User: What surface does this nanobody cover on the anaerobic ribonucleoside-triphosphate reductase activating protein from Epilithonimonas vandammei?

Target: MLNPETFEKLLLKYSETITCVIFMGGEWSCLELLILINIVKEFSLKVALYTGLNEKQIQRKYPELLNILDFIKTGKWISSLGGLDKLKTNQILKDLRSGEILNKYFLH

Starting nanobody: EVQLVESGGGLVQAGGSLRLSCAASGFTSNAYLETWYRQAPGKEREWVAAIFRRGPIYYADSVKGRFTISRDNSKNTVYLQMNSLKPEDTAVYYCNVLIKLPSGRFRDYWGQGTQVTVSS

The predicted pose of the binder on its target:
């Protein structure tokens, strides 16, 4: 688990070369995740969360994350449905600022 | 040296209200995050409300709409207004202050806790 000090050092090192930080899970430790997200926003970077929960679950359990994230990918991995590059997928990538579903940019 | 003293706990009937205070001494202008935690007997300590220095306020789902965190910088004090209290809110409530030092290091400090007991 990254602590805030180590995380900020990583961002200082890479902030000029990246545009977005993606968190893979961690919503179950919501305050710790919020601390890290607030550090990202201090560097004026975009922030995303990839979660196995669906949007209804996130809205019910962690609505505060929807207010601060720029992007969210919801839906657990189900091998028969595939990922964002499949029309059948249960996974949704959403731009939380505009409300746009971004899955279409992953189709061929 | 940073010291945190919680007060305002006590016994209250379900549906009632209490206001907790966390008075800080030794500093306060450098606080990055101030958080109320609680711990019920036999359970892990859990956060309930947090206020960042720059204004974002967050609540755990179990207290949203009932608890309000606030800060009075002139008194170096953080408050937790607890309304519509339920027996499951019974716990020792702790104040935590996270300080971001100029070096980028983070240090946190804990108070001793104040007991809140909600009777049915």
């Amino acid at each position: 688990m990254l602590n805030p000090e180590t995380f900020e050092k990583l961002l200082l090192k890479y902030s000029e070369t990246i545009t977005c930080v993606i968190f893979m899970g961690g919503e179950w430790s919501c305050l710790e995740l919020l601390i890290l997200i607030n550090i990202v926003k201090e560097f004026s970077l975009k922030v995303a969360l990839y979660t196995g929960l669906n949007e209804k679950q996130i809205q019910r359990k962690y609505p505060e994350l929807l207010n601060i994230l720029d992007f969210i990918k919801t839906g657990k991995w189900i091998s028969s449905l595939g990922g964002l590059d499949k029309l059948k997928t249960n996974q949704i990538l959403k731009d939380l600022r505009s409300g746009e579903i971004l899955n279409k940019y992953f189709l061929h | 040296e940073v010291q945190l003293v919680e007060s305002g706990g006590g016994l209250v009937q379900a549906g009632g209200s209490l206001r907790l205070s966390c008075a800080a001494s030794g500093f306060t202008s450098n606080a990055y995050l101030e958080t109320w935690y609680r711990q019920a007997p036999g359970k892990e300590r859990e956060w309930v409300a947090a206020i960042f220095r720059r204004g974002p306020i967050y609540y755990a789902d179990s207290v949203k709409g009932r608890f309000t965190i606030s800060r009075d910088n002139s008194k170096n004090t953080v408050y937790l207004q607890m309304n519509s209290l339920k027996p499951e809110d019974t716990a020792v409530y702790y104040c935590n202050v996270l300080i971001k030092l100029p070096s980028g290091r983070f240090r946190d400090y804990w108070g001793q806790g104040t007991q809140v007991t909600v009777s049915s």

Expert: A mostly helical face, where the target's hydrophobic L31, L34 and I35 lie among the acidic E5, E8, E42 and E64. Numbering is sequential along each chain, with no antibody scheme. All structures and binding changes here are computed, not measured.

User: Take each binder swap against the parent sequence, meaning the best design so far. What does Y32F do to affinity?

Expert: It raises predicted affinity greatly and is carried forward. In CDR1, tyrosine hydrogen-bonds to the target's E42, whereas phenylalanine rests against N38, I39 and E42. Losing the hydroxyl probably lets the ring settle better. The binder's R54 also gains contact with K41 and E42.

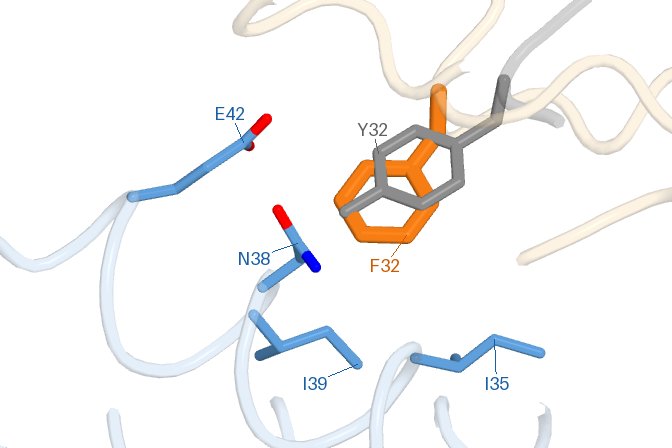
Y32F beside the target's I35, N38, I39 and E42, with the old side chain gray, the new one orange and target residues blue. These views use one predicted model apiece and draw its polar contacts as dashes; some don't hold up in repeat predictions, and the text doesn't count them.

User: How would R54S change engagement with the target?

Expert: It weakens predicted engagement sharply. This CDR2 arginine lies along the target's K41 and E42. Serine hydrogen-bonds to N38 instead, apparently a poor replacement for that long reach.

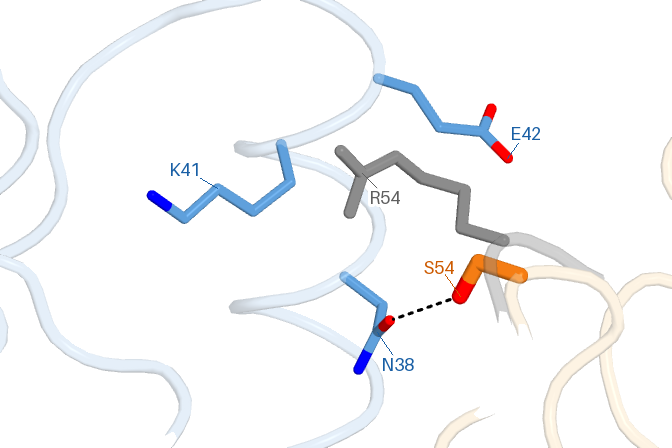
R54S with the target's N38, K41 and E42.

User: Does K100R bind better or worse than the parent sequence?

Expert: Worse, as modelled. Both residues form salt bridges from CDR3 to the target's E8 and E42, but arginine lacks lysine's packing against E8. The binder's F106 also loses a backbone hydrogen bond to E5. Fit seems to matter alongside charge.

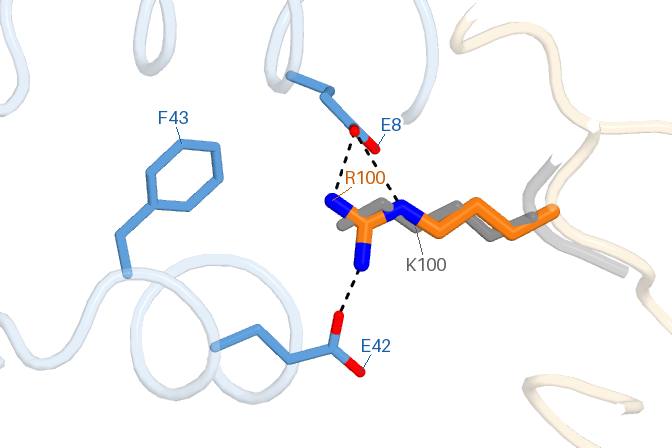
K100R with the target's E8, E42 and F43.

User: Does the F52W mutant retain, exceed or fall short of the parent's binding?

Expert: It falls far short in the prediction. The CDR2 phenylalanine nestles against the target's L34, I35 and N38. With tryptophan no reliable bound arrangement emerges, perhaps because the larger ring lacks room.

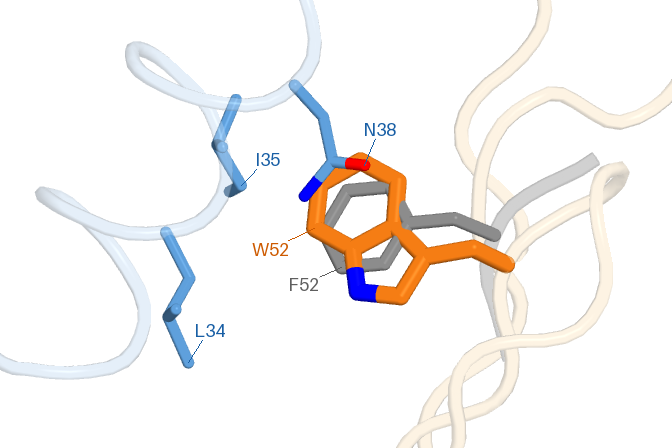
F52W with the target's L34, I35 and N38.

User: Is Y58N favourable or unfavourable for binding?

Expert: Strongly unfavourable, by computation. This CDR2 tyrosine leans on the target's L34 and E64, while asparagine leaves the binder's placement uncertain. A small polar side chain probably cannot replace the ring's broad surface.

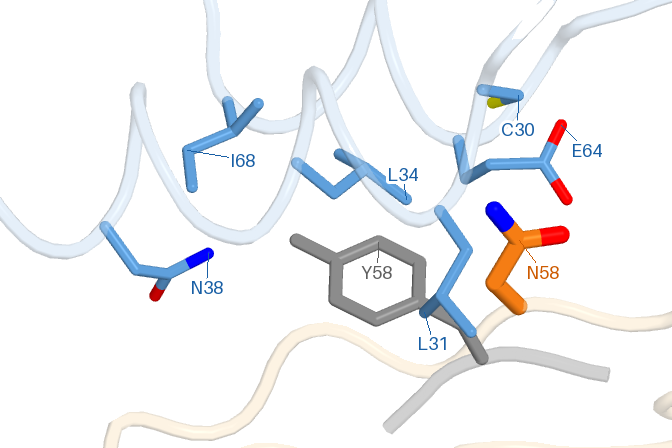
Y58N amid the target's C30, L31, L34 and E64.

User: Does Y58H strengthen the binder's hold?

Expert: No, predicted binding gets weaker. Histidine keeps tyrosine's contacts, adds the target's C30 and L31, and hydrogen-bonds to E64. The binder's R54 gains a salt bridge to E42, but its framework K64 loses one to E64. That loss, or the smaller, more polar ring, may outweigh the gains.

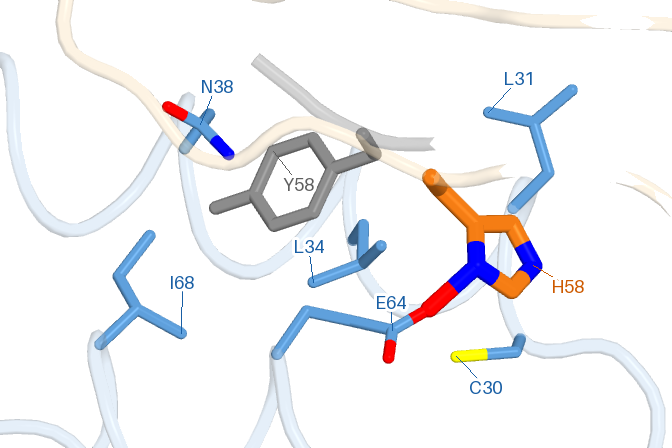
Y58H amid the target's C30, L31, L34 and E64.

User: What does F32R do to affinity?

Expert: It reduces expected affinity greatly. Phenylalanine's seat on the target's N38, I39 and E42 gives way to no dependable pose. Despite the nearby acid, this spot seems to prefer a nonpolar ring to a positive charge.

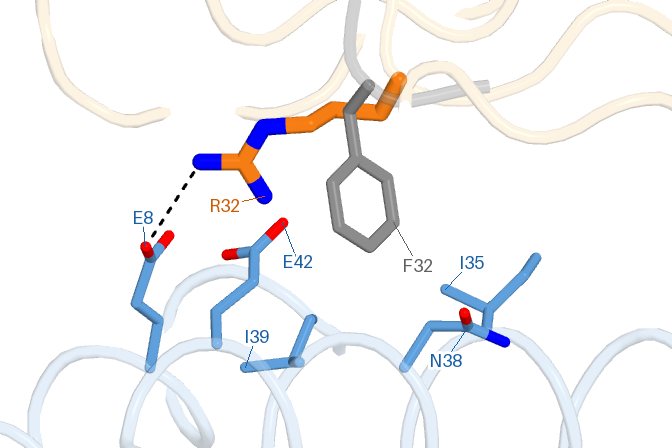
F32R with the target's E8, N38, I39 and E42.

User: How would G104H change engagement?

Expert: It strengthens modelled engagement, so this mutant becomes the parent sequence. The CDR3 glycine only grazes the target's E5 and E8. Histidine hydrogen-bonds to E8 and presses against both E8 and L12, which plausibly outweighs losing the backbone hydrogen bond from the binder's F106 to E5.

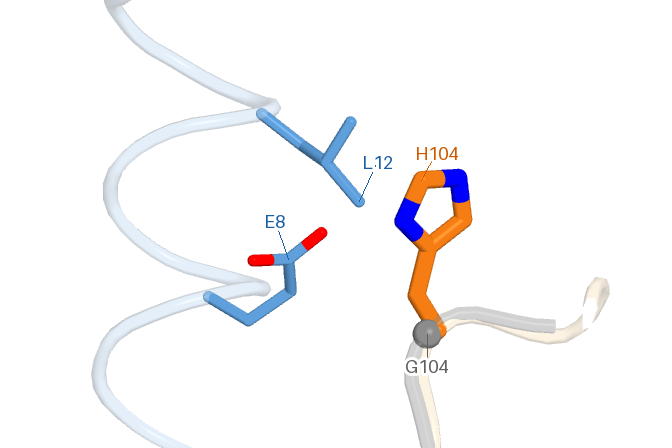
G104H with the target's E8 and L12.

User: Does H104Y leave binding better or worse?

Expert: Much worse, in the prediction. Tyrosine touches the target's E8, K9 and L12 but lacks histidine's hydrogen bond to E8. The binder regains its F106 backbone bond, yet loses R105's salt bridge to E5 and R54's contact with K41. A compact hydrogen-bonding ring appears to fit better.

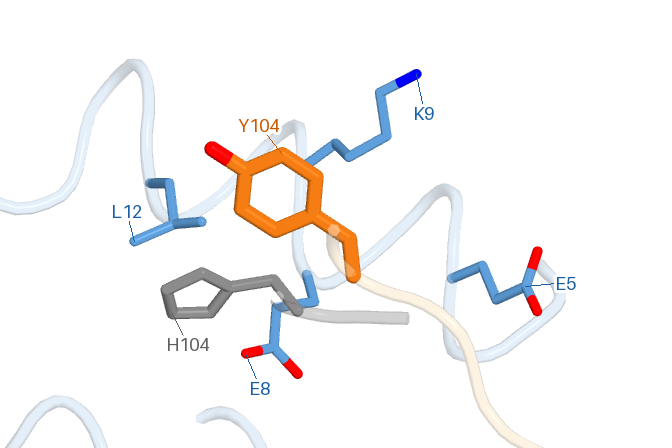
H104Y with the target's E5, E8, K9 and L12.

User: How does the L33F mutant compare with the parent sequence?

Expert: Its predicted binding falls short. Leucine and phenylalanine both reach from CDR1 to the target's I35, so the contacts do not explain the drop.

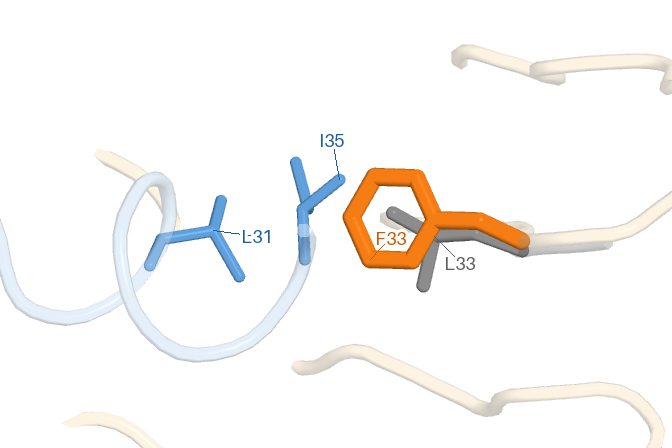
L33F with the target's L31 and I35.

User: Is R105K favourable or unfavourable?

Expert: Neither; it looks neutral in the models, and arginine stays. Lysine still lies against the target's E5 but lacks arginine's salt bridge to it, suggesting that this CDR3 bridge contributes little on its own.

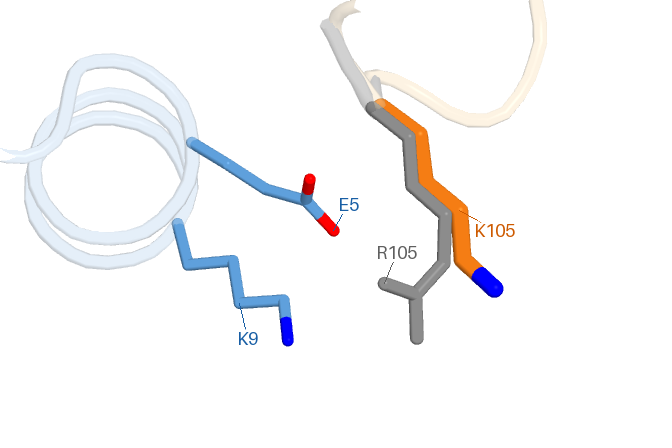
R105K with the target's E5 and K9.

User: Does F106L strengthen the hold?

Expert: No, the computed hold weakens. This CDR3 phenylalanine spans the target's P4, E5, E8 and I39, while leucine reaches only P4 and E5. The ring's breadth is probably needed to cover the patch.

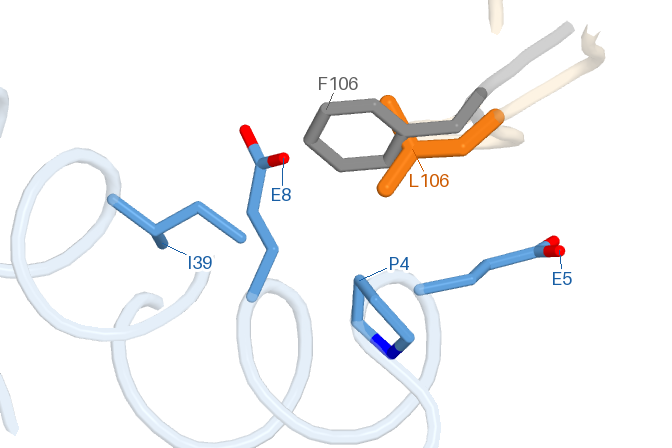
F106L with the target's P4, E5, E8 and I39.

User: What does L33W do to affinity?

Expert: It reduces predicted affinity sharply. The binder docks differently, and leucine's contact with the target's I35 gives way to tryptophan touching E8, I39 and E42. Together with L33F, this suggests that bulky rings fit poorly here.

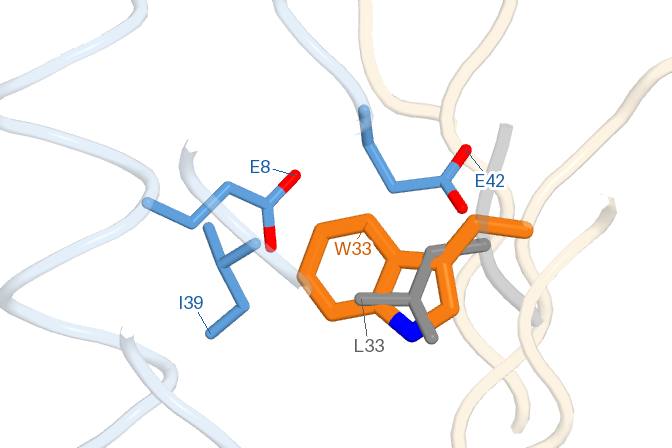
L33W with the target's E8, I39 and E42, the old binder laid onto the new pose.

User: How would F32V change engagement?

Expert: It is expected to weaken engagement greatly. The binder shifts to another pose, where valine touches only the target's E42, losing N38 and I39. Being hydrophobic is apparently not enough without phenylalanine's size and shape.

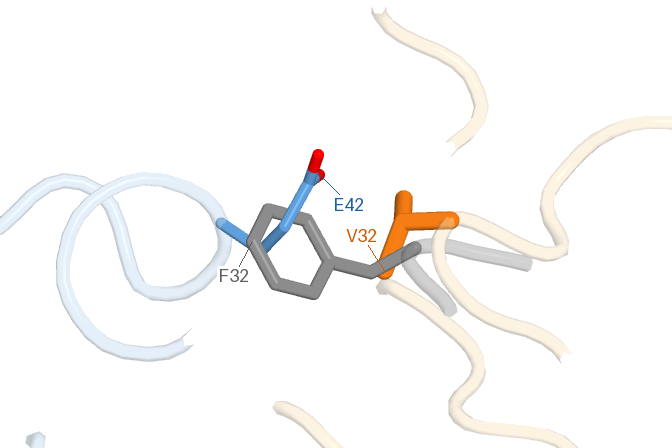
F32V with the target's E42, the old binder laid onto the new pose.

User: Is binding better or worse with P56T?

Expert: Better, as predicted, and the swap joins the parent sequence. The CDR2 proline hardly meets the target's N38, whereas threonine sits against L34. The binder's F52 now reaches L31, and Y58 reaches C30 and L31. Replacing rigid proline may let the loop settle onto this hydrophobic patch.

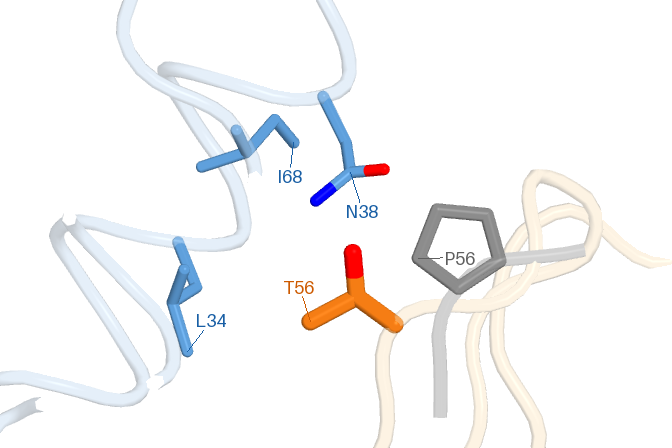
P56T with the target's L34, N38 and I68.

User: Does the R54K mutant retain the parent's binding?

Expert: It falls short in the models. Lysine keeps the target's E42 but loses K41, and the binder's T56 comes away from L34. As with serine, the likely problem is losing arginine's reach and flat end group.

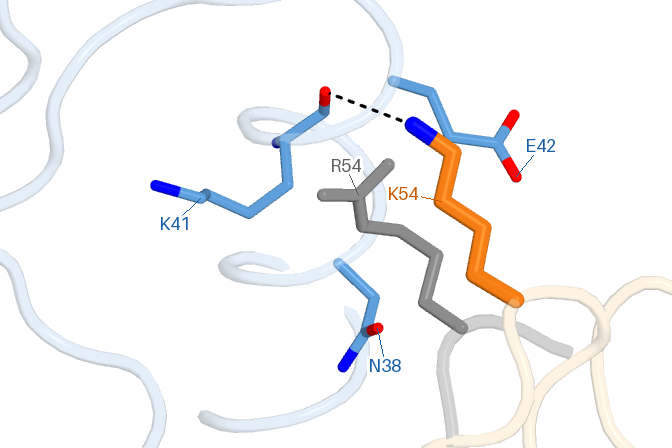
R54K with the target's N38, K41 and E42.

User: Is K100D favourable or unfavourable?

Expert: Predicted to be highly unfavourable. Lysine's salt bridges to the target's E8 and E42 vanish, and aspartate makes no lasting contact. The binder's H104 also loses its hydrogen bond to E8. The two glutamates probably repel the added negative charge.

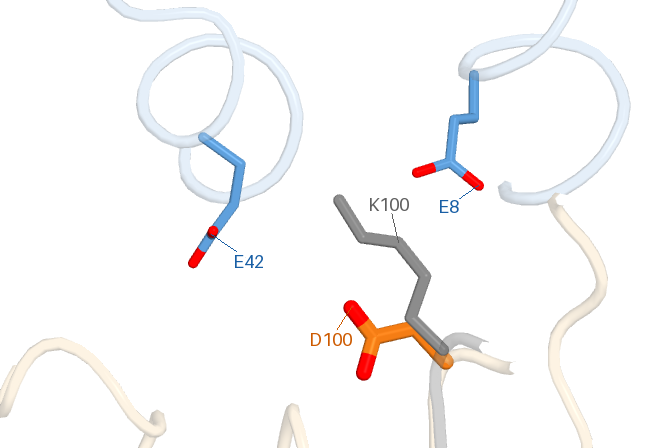
K100D with the target's E8 and E42.

User: Which design comes out best overall?

Expert: Y32F+P56T+G104H, which has a confidently modelled interface and is predicted to bind far better than the starting nanobody.

Final sequence: EVQLVESGGGLVQAGGSLRLSCAASGFTSNAFLETWYRQAPGKEREWVAAIFRRGTIYYADSVKGRFTISRDNSKNTVYLQMNSLKPEDTAVYYCNVLIKLPSHRFRDYWGQGTQVTVSS

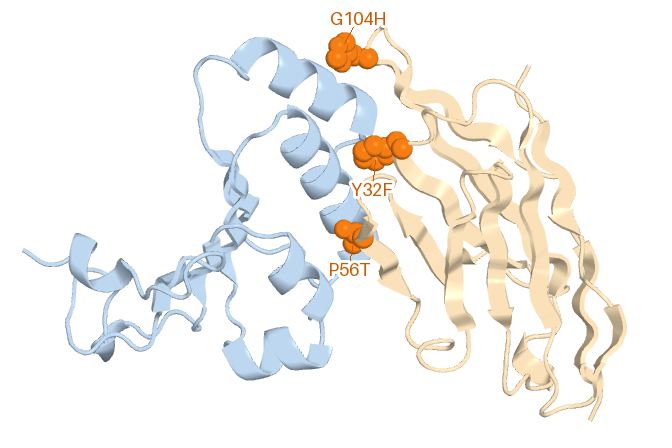
The final complex, with the target pale blue, the binder pale orange and side chains that differ from the start as orange spheres.

User: What does this target want from a binder?

Expert: The predictions favor well-fitted nonpolar surface flanked by positive charge. Over the target's L31, L34 and I35, they favor the binder's L33, F52, T56 and Y58, with framework W47 alongside, though untested. Phenylalanine suits binder positions 32 and 106, which both reach the target's I39.

Around the acids, they favor lysine at binder position 100 to bridge E8 and E42, histidine at 104 to meet E8 and L12, and arginine at 54 along K41 and E42. Position 105 accepts arginine or lysine.

They argue against an acid at 100, larger side chains at 33 or 52, tyrosine at 104, smaller ones at 54, 58 or 106, and tyrosine, valine or arginine at 32.